The starting design is a 64-residue minibinder whose two helices, joined by a loop, lie against the methylene-tetrahydrofolate reductase C-terminal-like domain-containing protein. All structures and outcomes here come from computation, and none from experiment.

Target sequence: MADPALKPGNAAPGAKAASGAYTPAGVSPNRRARRKYTVRLWAVRHSRFLEWFYRRFADAFLLLHPLWKKIGYERVERPITFVERNVKGFLFDCRMCGQCALSSTGMSCPMNCPKQLRNGPCGGVRANGNCEVEPDMPCVWVQAWNGSRNMAYGDAILNVQKPVNQSLRETSSWLRVTAEAAAAREAASKES

Starting binder: DEESEEELEEKKFRLIMKILHDAHHLRDPEDAKELFREFTEAVESGDPEALEEFEKKYEEFKKQ

This is the structural model for those sequences.
Amino acid sequence: MADPALKPGNAAPGAKAASGAYTPAGVSPNRRARRKYTVRLWAVRHSRFLEWFYRRFADAFLLLHPLWKKIGYERVERPITFVERNVKGFLFDCRMCGQCALSSTGMSCPMNCPKQLRNGPCGGVRANGNCEVEPDMPCVWVQAWNGSRNMAYGDAILNVQKPVNQSLRETSSWLRVTAEAAAAREAASKES
Amino acid sequence: DEESEEELEEKKFRLIMKILHDAHHLRDPEDAKELFREFTEAVESGDPEALEEFEKKYEEFKKQ
Repeated sequence: MADPALKPGNAAPGAKAASGAYTPAGVSPNRRARRKYTVRLWAVRHSRFLEWFYRRFADAFLLLHPLWKKIGYERVERPITFVERNVKGFLFDCRMCGQCALSSTGMSCPMNCPKQLRNGPCGGVRANGNCEVEPDMPCVWVQAWNGSRNMAYGDAILNVQKPVNQSLRETSSWLRVTAEAAAAREAASKES
Repeated sequence: DEESEEELEEKKFRLIMKILHDAHHLRDPEDAKELFREFTEAVESGDPEALEEFEKKYEEFKKQ
């Protein structure tokens, strides 16, 4: 006796292909998809320059450590976070995770992965280079590879990132990295 | 021809994704860096034989 509950119901107009929810040949990072992700892709294409600039920016922020310390890191947190959110939000679609990995991942932010994979791709990336979860979005790890090819320190893509610490969300990674660098520099001078 | 070029690009793409997925699971980070460097040289050469030689070496490496 045939199972009456197991019927093929997808014969109507608008029915999906039997193999999935979309037609692979018709899903392309076309020019419209590129416009939606234009700035993000621009950042990846210019990863060598942004790598250089980010290092200079980090040096400048560290140079200002006495100022941050004098005002108080807790007092500058909100203004700096506001600036960081807007700048990195525009350039990288930053999600303010508080643990920025851009310099390690080719200027392609891994938090834009719908699965938020920080240590390599999920293995399900589509043949056109797009995400399996968001079919019109370029896979962030495909773009991380592309960006790493231009960078002086491109092998940093192999770095193992720490687990996401939810308590750091919506806090400034610029200030945290600066404070950590200043502490490391002080520790090194005490040992010499 | 166009079909041969597409097949090479797809193979290269799949190998890139495979290496990126597997690289964070290698026991020795220095081995991962060396393997990754050899991979990038093969990819940038554009030589299909270099890619095949790397792929063979990588599969042997994974067995250990």

On binder helix 1, F13, M17, L20 and H21 cover a surface formed largely by target P121, V125, A127 and V142, while R14 hydrogen-bonds to the V125 backbone. The binder's loop residue H24 bonds to the backbone of target N119, I157 and N159. Binder I16, F36, F39 and T40 surround target W145, and binder E44 forms a salt bridge with target R149. Edits always refer to the binder, and each variant is compared with the baseline, the best design up to that point.

R14V/H24L/K33P/E44L seems to diminish predicted affinity sharply. The variant cannot be placed reliably on the target, so its contacts are unknown. The side chains that bonded to the target backbone and paired with R149 all become nonpolar, and proline may distort helix 2. Any of these could contribute.

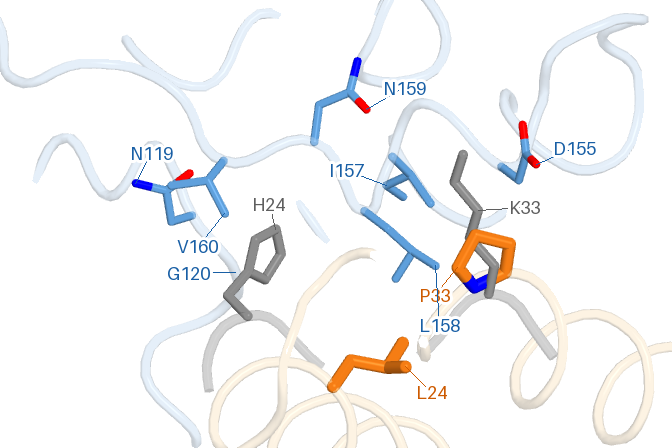
H24L and K33P near target N119, D155 and I157–V160, with the variant laid onto the earlier design's pose, old side chains gray, new ones orange and target residues blue. Here and below, any dashes link polar atoms that lie close in one sampled model; the text goes by what most predictions agree on, which may be fewer bonds.

Swapping in F13L is predicted to make a stronger binder. Leucine keeps the helix 1 contacts with target V125, A127 and V142, though it no longer reaches G129 and binder M17 slips off V125. Lost contacts hardly explain a gain, but the smaller side chain may fit this patch more comfortably. F13L enters the baseline.

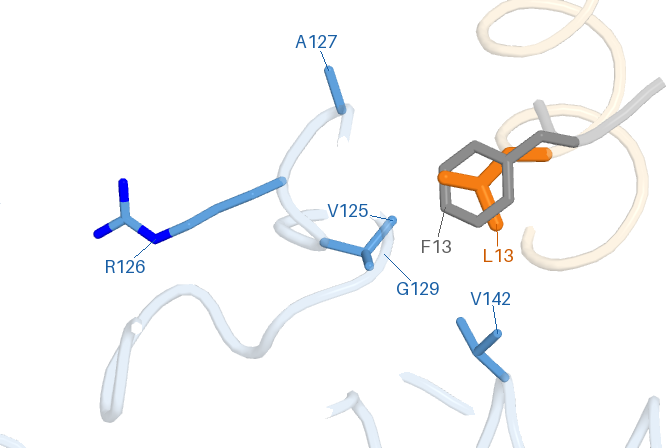
F13L beside target V125, A127, G129 and V142.

Binding-wise, the L13R/H24W/H25R/F36Y variant is predicted to be badly impaired. R13 bonds to the target's A127 backbone but leaves V125. W24 bonds to N119 instead of I157 and N159, and R25 finds no lasting partner. Y36 adds a hydrogen bond to target S148. The weakened grip of the loop and the charge on a nonpolar patch are both plausible costs, and the baseline stays.

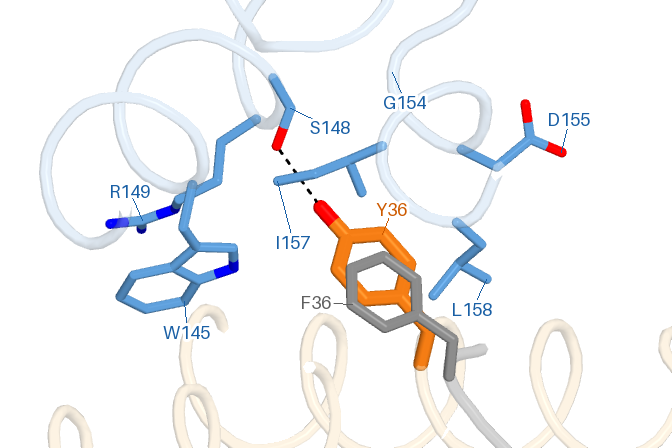
F36Y among target W145, S148, D155, I157 and L158.

I16L/H24R/F36Y/T40N seems to enhance modelled affinity. Long, flexible R24 donates hydrogen bonds to the backbone of target N119, I157 and N159. L16 touches V142 as well as W145, Y36 again bonds to S148, and N40 turns a glancing contact with W145 into a hydrogen bond. All four edits are carried forward, though their shares of the gain cannot be separated.

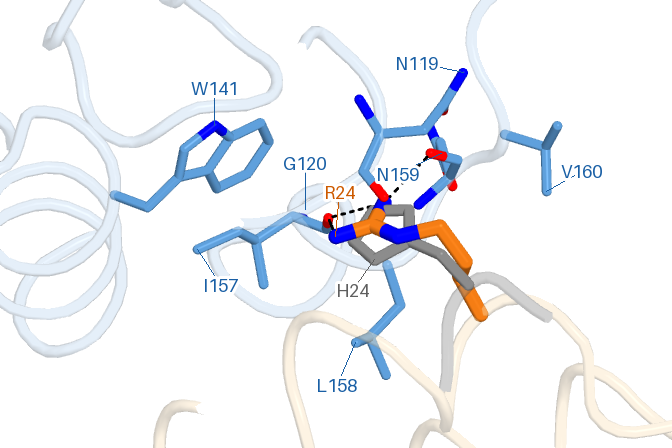
H24R with target N119, I157, L158, N159 and V160.

Swapping in Y36M is expected to leave a much weaker binder. Tyrosine on helix 2 spanned target W145, D155, I157 and L158 and bonded to S148, whereas methionine reaches only W145. The binder shifts, and R24 loses its bond to N159. A broad, rigid ring probably seats this helix in a way a flexible chain cannot. Y36 stays.

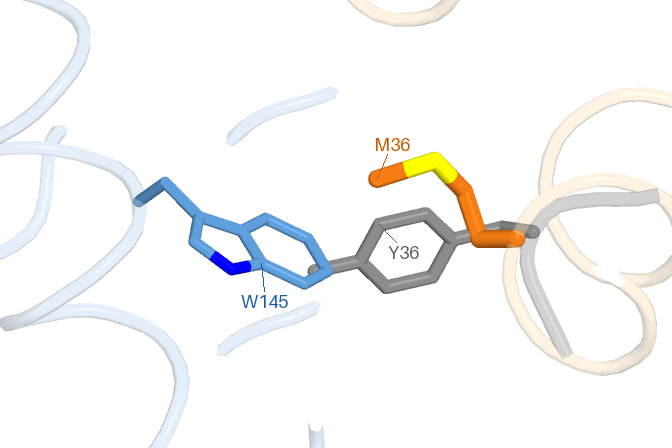
Y36M near target W145, with the old binder laid onto the new pose.

Binding-wise, the I19F/E44D variant is predicted to be improved. The larger F19 on helix 1 rests against target L158, which isoleucine only grazed. D44 restores the salt bridge to R149, which had faded in the baseline. Binder Y36 also trades W145 and L158 for G154 and a bond to the S148 backbone. Both edits join the baseline.

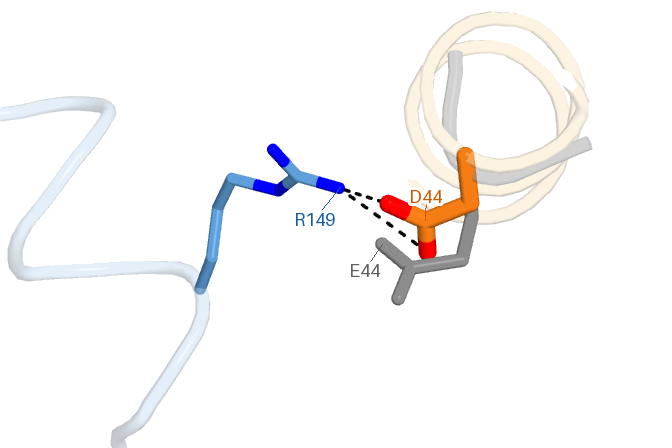
E44D beside target R149.

L13Y/L16Y/K33F seems to cut predicted affinity severely. Y13 loses target A127 and Y16 only brushes W145, although F33 adds L158 to its contact with D155. The binder moves, separating F19 from L158 and R24 from N159. The two tyrosines may be too bulky for this face of helix 1, and the variant is dropped.

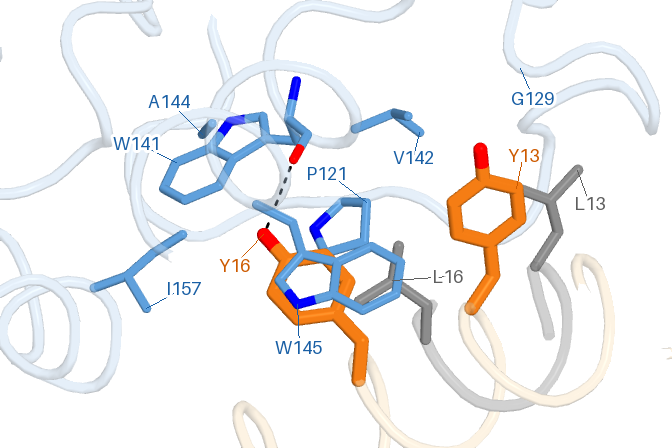
L13Y and L16Y near target G129, V142 and W145.

Swapping in L16A/L20F/R24H should, by prediction, leave an about equally good binder. A16 still touches target W145, and F20 extends from P121 and I157 to W145 and L158, perhaps making up for the smaller neighbor. H24 retains backbone bonds to N119 and I157, though not N159. The baseline is kept.

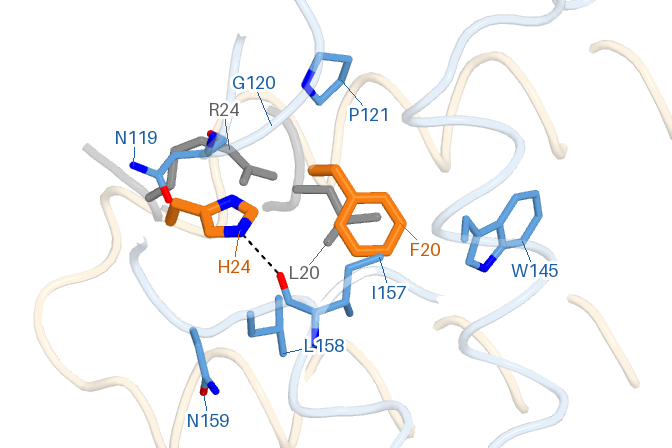
R24H and L20F with target N119, P121, W145, I157 and L158.

Binding-wise, the E9R/K18R/H25Y variant is computed to be improved. In the loop, Y25 lays its ring against target V160, where histidine had no stable contact. Binder R14 also regains its bond to the V125 backbone. Positions 9 and 18 make no lasting target contact before or after, so any effect of theirs is presumably indirect. All three edits are carried forward.

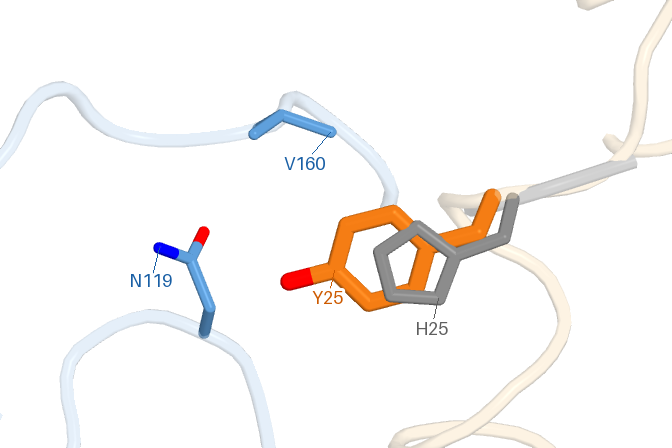
H25Y near target N119 and V160.

Y36F seems to leave predicted affinity intact. Without the hydroxyl, the bonds to target S148 disappear, but the ring still lies against D155, I157 and L158 and picks up W145. Together with Y36M, this suggests that the ring matters more than the hydrogen bonds. The baseline retains Y36.

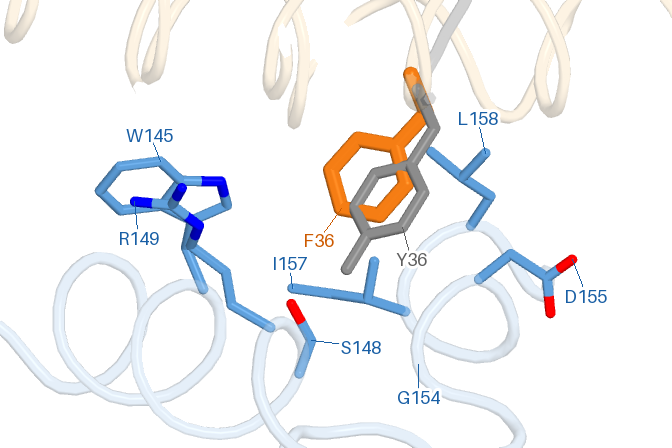
Y36F among target W145, S148, D155, I157 and L158.

Swapping in M17Y/R24V/Y25N/R37K is predicted to give a far weaker binder. Valine has no side-chain donor, so position 24 loses its backbone bonds and touches only target V160, which N25 abandons. Y17 moves from V125 and V142 toward C122 and G123, while position 37 remains out of contact. The loop's losses are a likely cause, though not an isolated one, and nothing is kept.

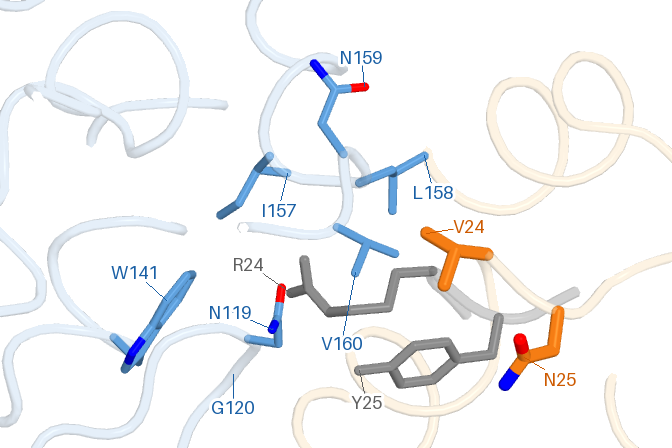
R24V and Y25N near target N119, I157, N159 and V160.

Binding-wise, the L20Y/H21S/A32L variant is expected to be heavily impaired. Y20 keeps target P121 but exchanges I157 for W141, S21 loses what little contact histidine had, and L32 gains L158. Binder R14 and R24 lose their bonds to V125 and N119, respectively. Since phenylalanine was tolerated at position 20 alongside A16, the hydroxyl or crowding by L16 may be at fault. The baseline stands.

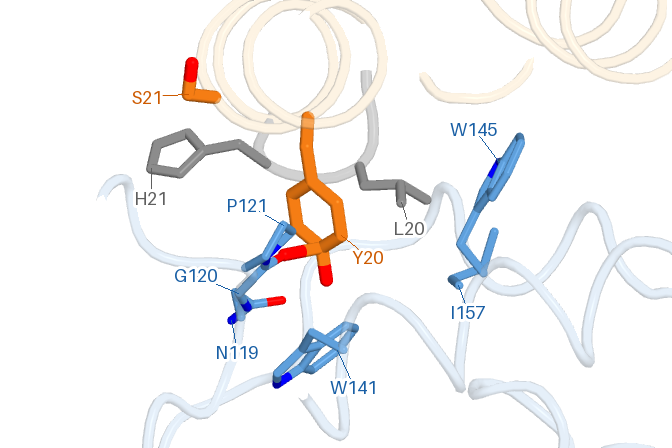
L20Y and H21S near target N119, P121, W141 and I157.

F19L/L20P seems to diminish modelled affinity greatly. L19 leaves target L158 for W145, and P20 gives up I157. Proline cannot donate a helical backbone hydrogen bond and may bend helix 1, which would fit binder L13 and R14 losing V125 and M17 losing P121. Binder K12 also comes close to the like-charged target R149. Neither edit is kept.

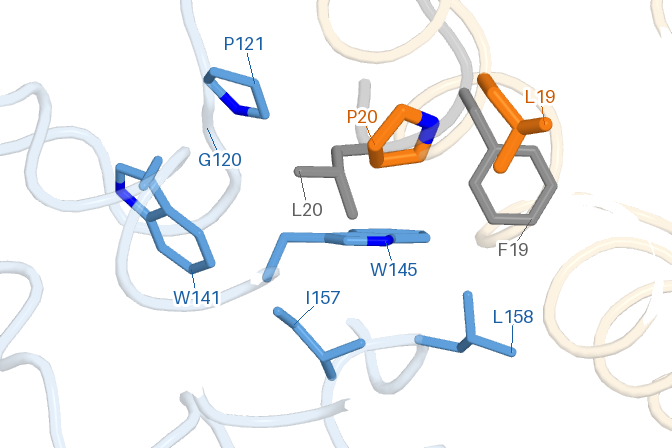
L20P and F19L near target P121, W145, I157 and L158.

Swapping in L16V/H21F/R24W/N40Q is predicted to weaken binding considerably. V16 still meets target W145, F21 only skims P121, and Q40 bonds to the R149 backbone instead of W145. W24 touches N119 and V160 but makes none of arginine's hydrogen bonds, and binder Y25 comes off V160. A loosened loop is again a plausible reason, and the baseline stays.

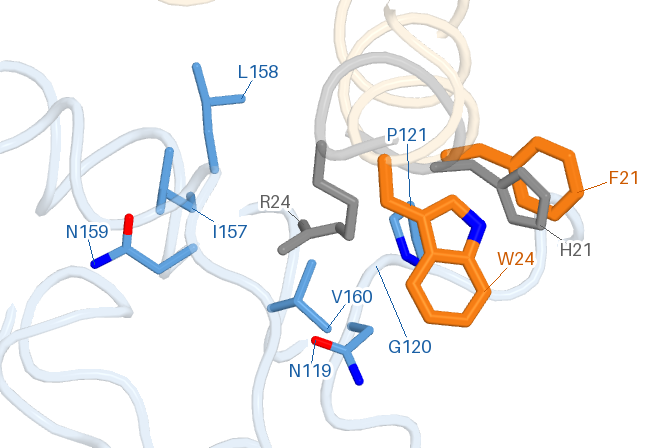
R24W and H21F near target N119, P121, I157, N159 and V160.

Binding-wise, the L13Q/L20V/K33A/D44Y variant is predicted to be severely impaired. No dependable bound arrangement emerges, so any explanation rests on the old contacts. The edits put a polar group where leucine met target V125 and A127, shorten the side chains facing P121, I157 and D155, and remove the charge paired with R149. None is adopted.

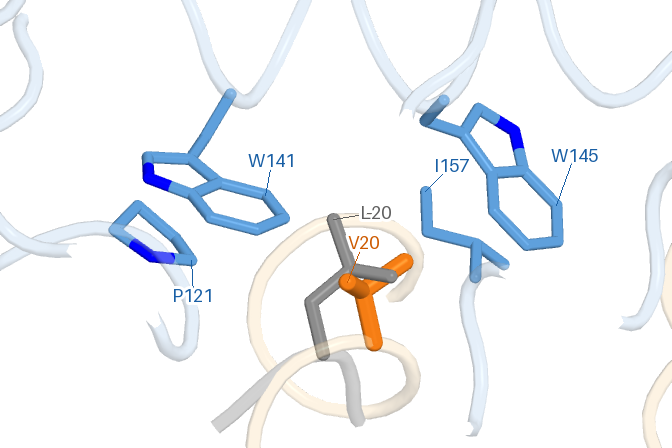
L20V near target P121, W141, W145 and I157.

M17V/L20Y/R24L/Y25I seems to lower predicted affinity steeply. Y20 makes broad contact and bonds to the target's I157 backbone, but L24 cannot replace arginine's hydrogen bonds. I25 loses V160, and the shorter V17 keeps P121 without reaching V125 or V142. The extra contacts at position 20 apparently do not offset these losses, and the baseline is unchanged.

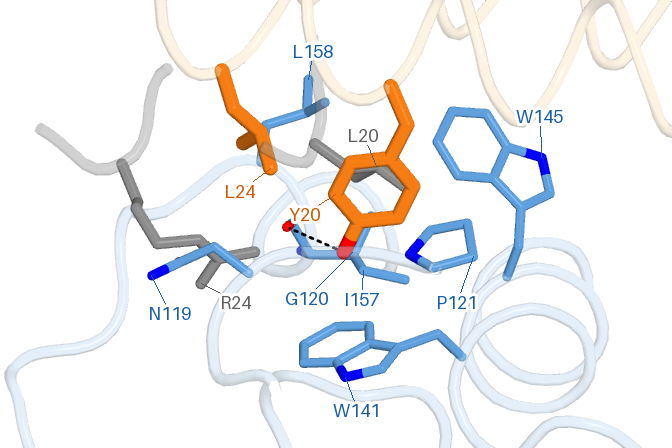
L20Y and R24L among target N119, P121, W141, W145, I157 and L158.

The best design overall carries E9R/F13L/I16L/K18R/I19F/H24R/H25Y/F36Y/T40N/E44D. It is predicted to bind far better than the starting design, and its interface is modelled with confidence.

Final binder: DEESEEELREKKLRLLMRFLHDARYLRDPEDAKELYREFNEAVDSGDPEALEEFEKKYEEFKKQ

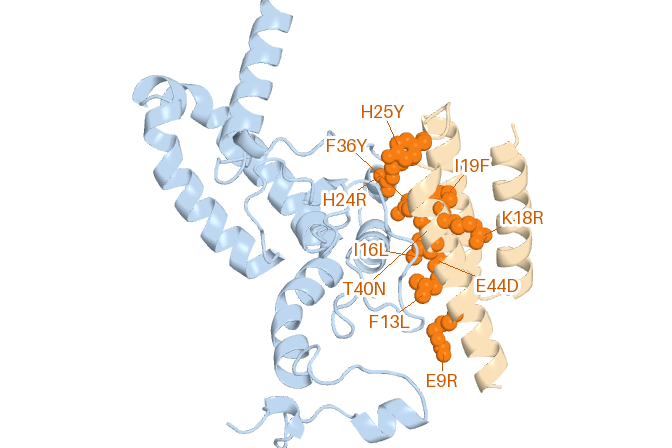
The whole final complex, with the target pale blue, the binder pale orange and side chains that differ from the start as orange spheres.

The predictions favor a binder with a well-fitted nonpolar face and a hydrogen-bonding anchor in its loop. On helix 1, that means leucine at 13 against target V125 and A127, methionine at 17 across P121, V125 and V142, and leucine at 20 against P121 and I157, with phenylalanine tolerated there alongside A16. Position 24 does best with arginine or histidine bonding to the target backbone around N119 and I157. Position 36 needs an aromatic ring near target D155, I157 and L158, and tyrosine and phenylalanine serve about equally.

Binder L16, F39, N40 and V43 enclose target W145, and R14 bonds to the V125 backbone. F19 against L158, Y25 against V160 and D44 opposite R149 also belong to the favored design, though each arrived with other edits.

The clearest thing to avoid is losing the ring at 36. The predictions also disfavor variants with leucine, valine or tryptophan at 24, polar side chains at 13, tyrosine at 20 or proline within a helix, with the caution that these were only tried in combination with other edits.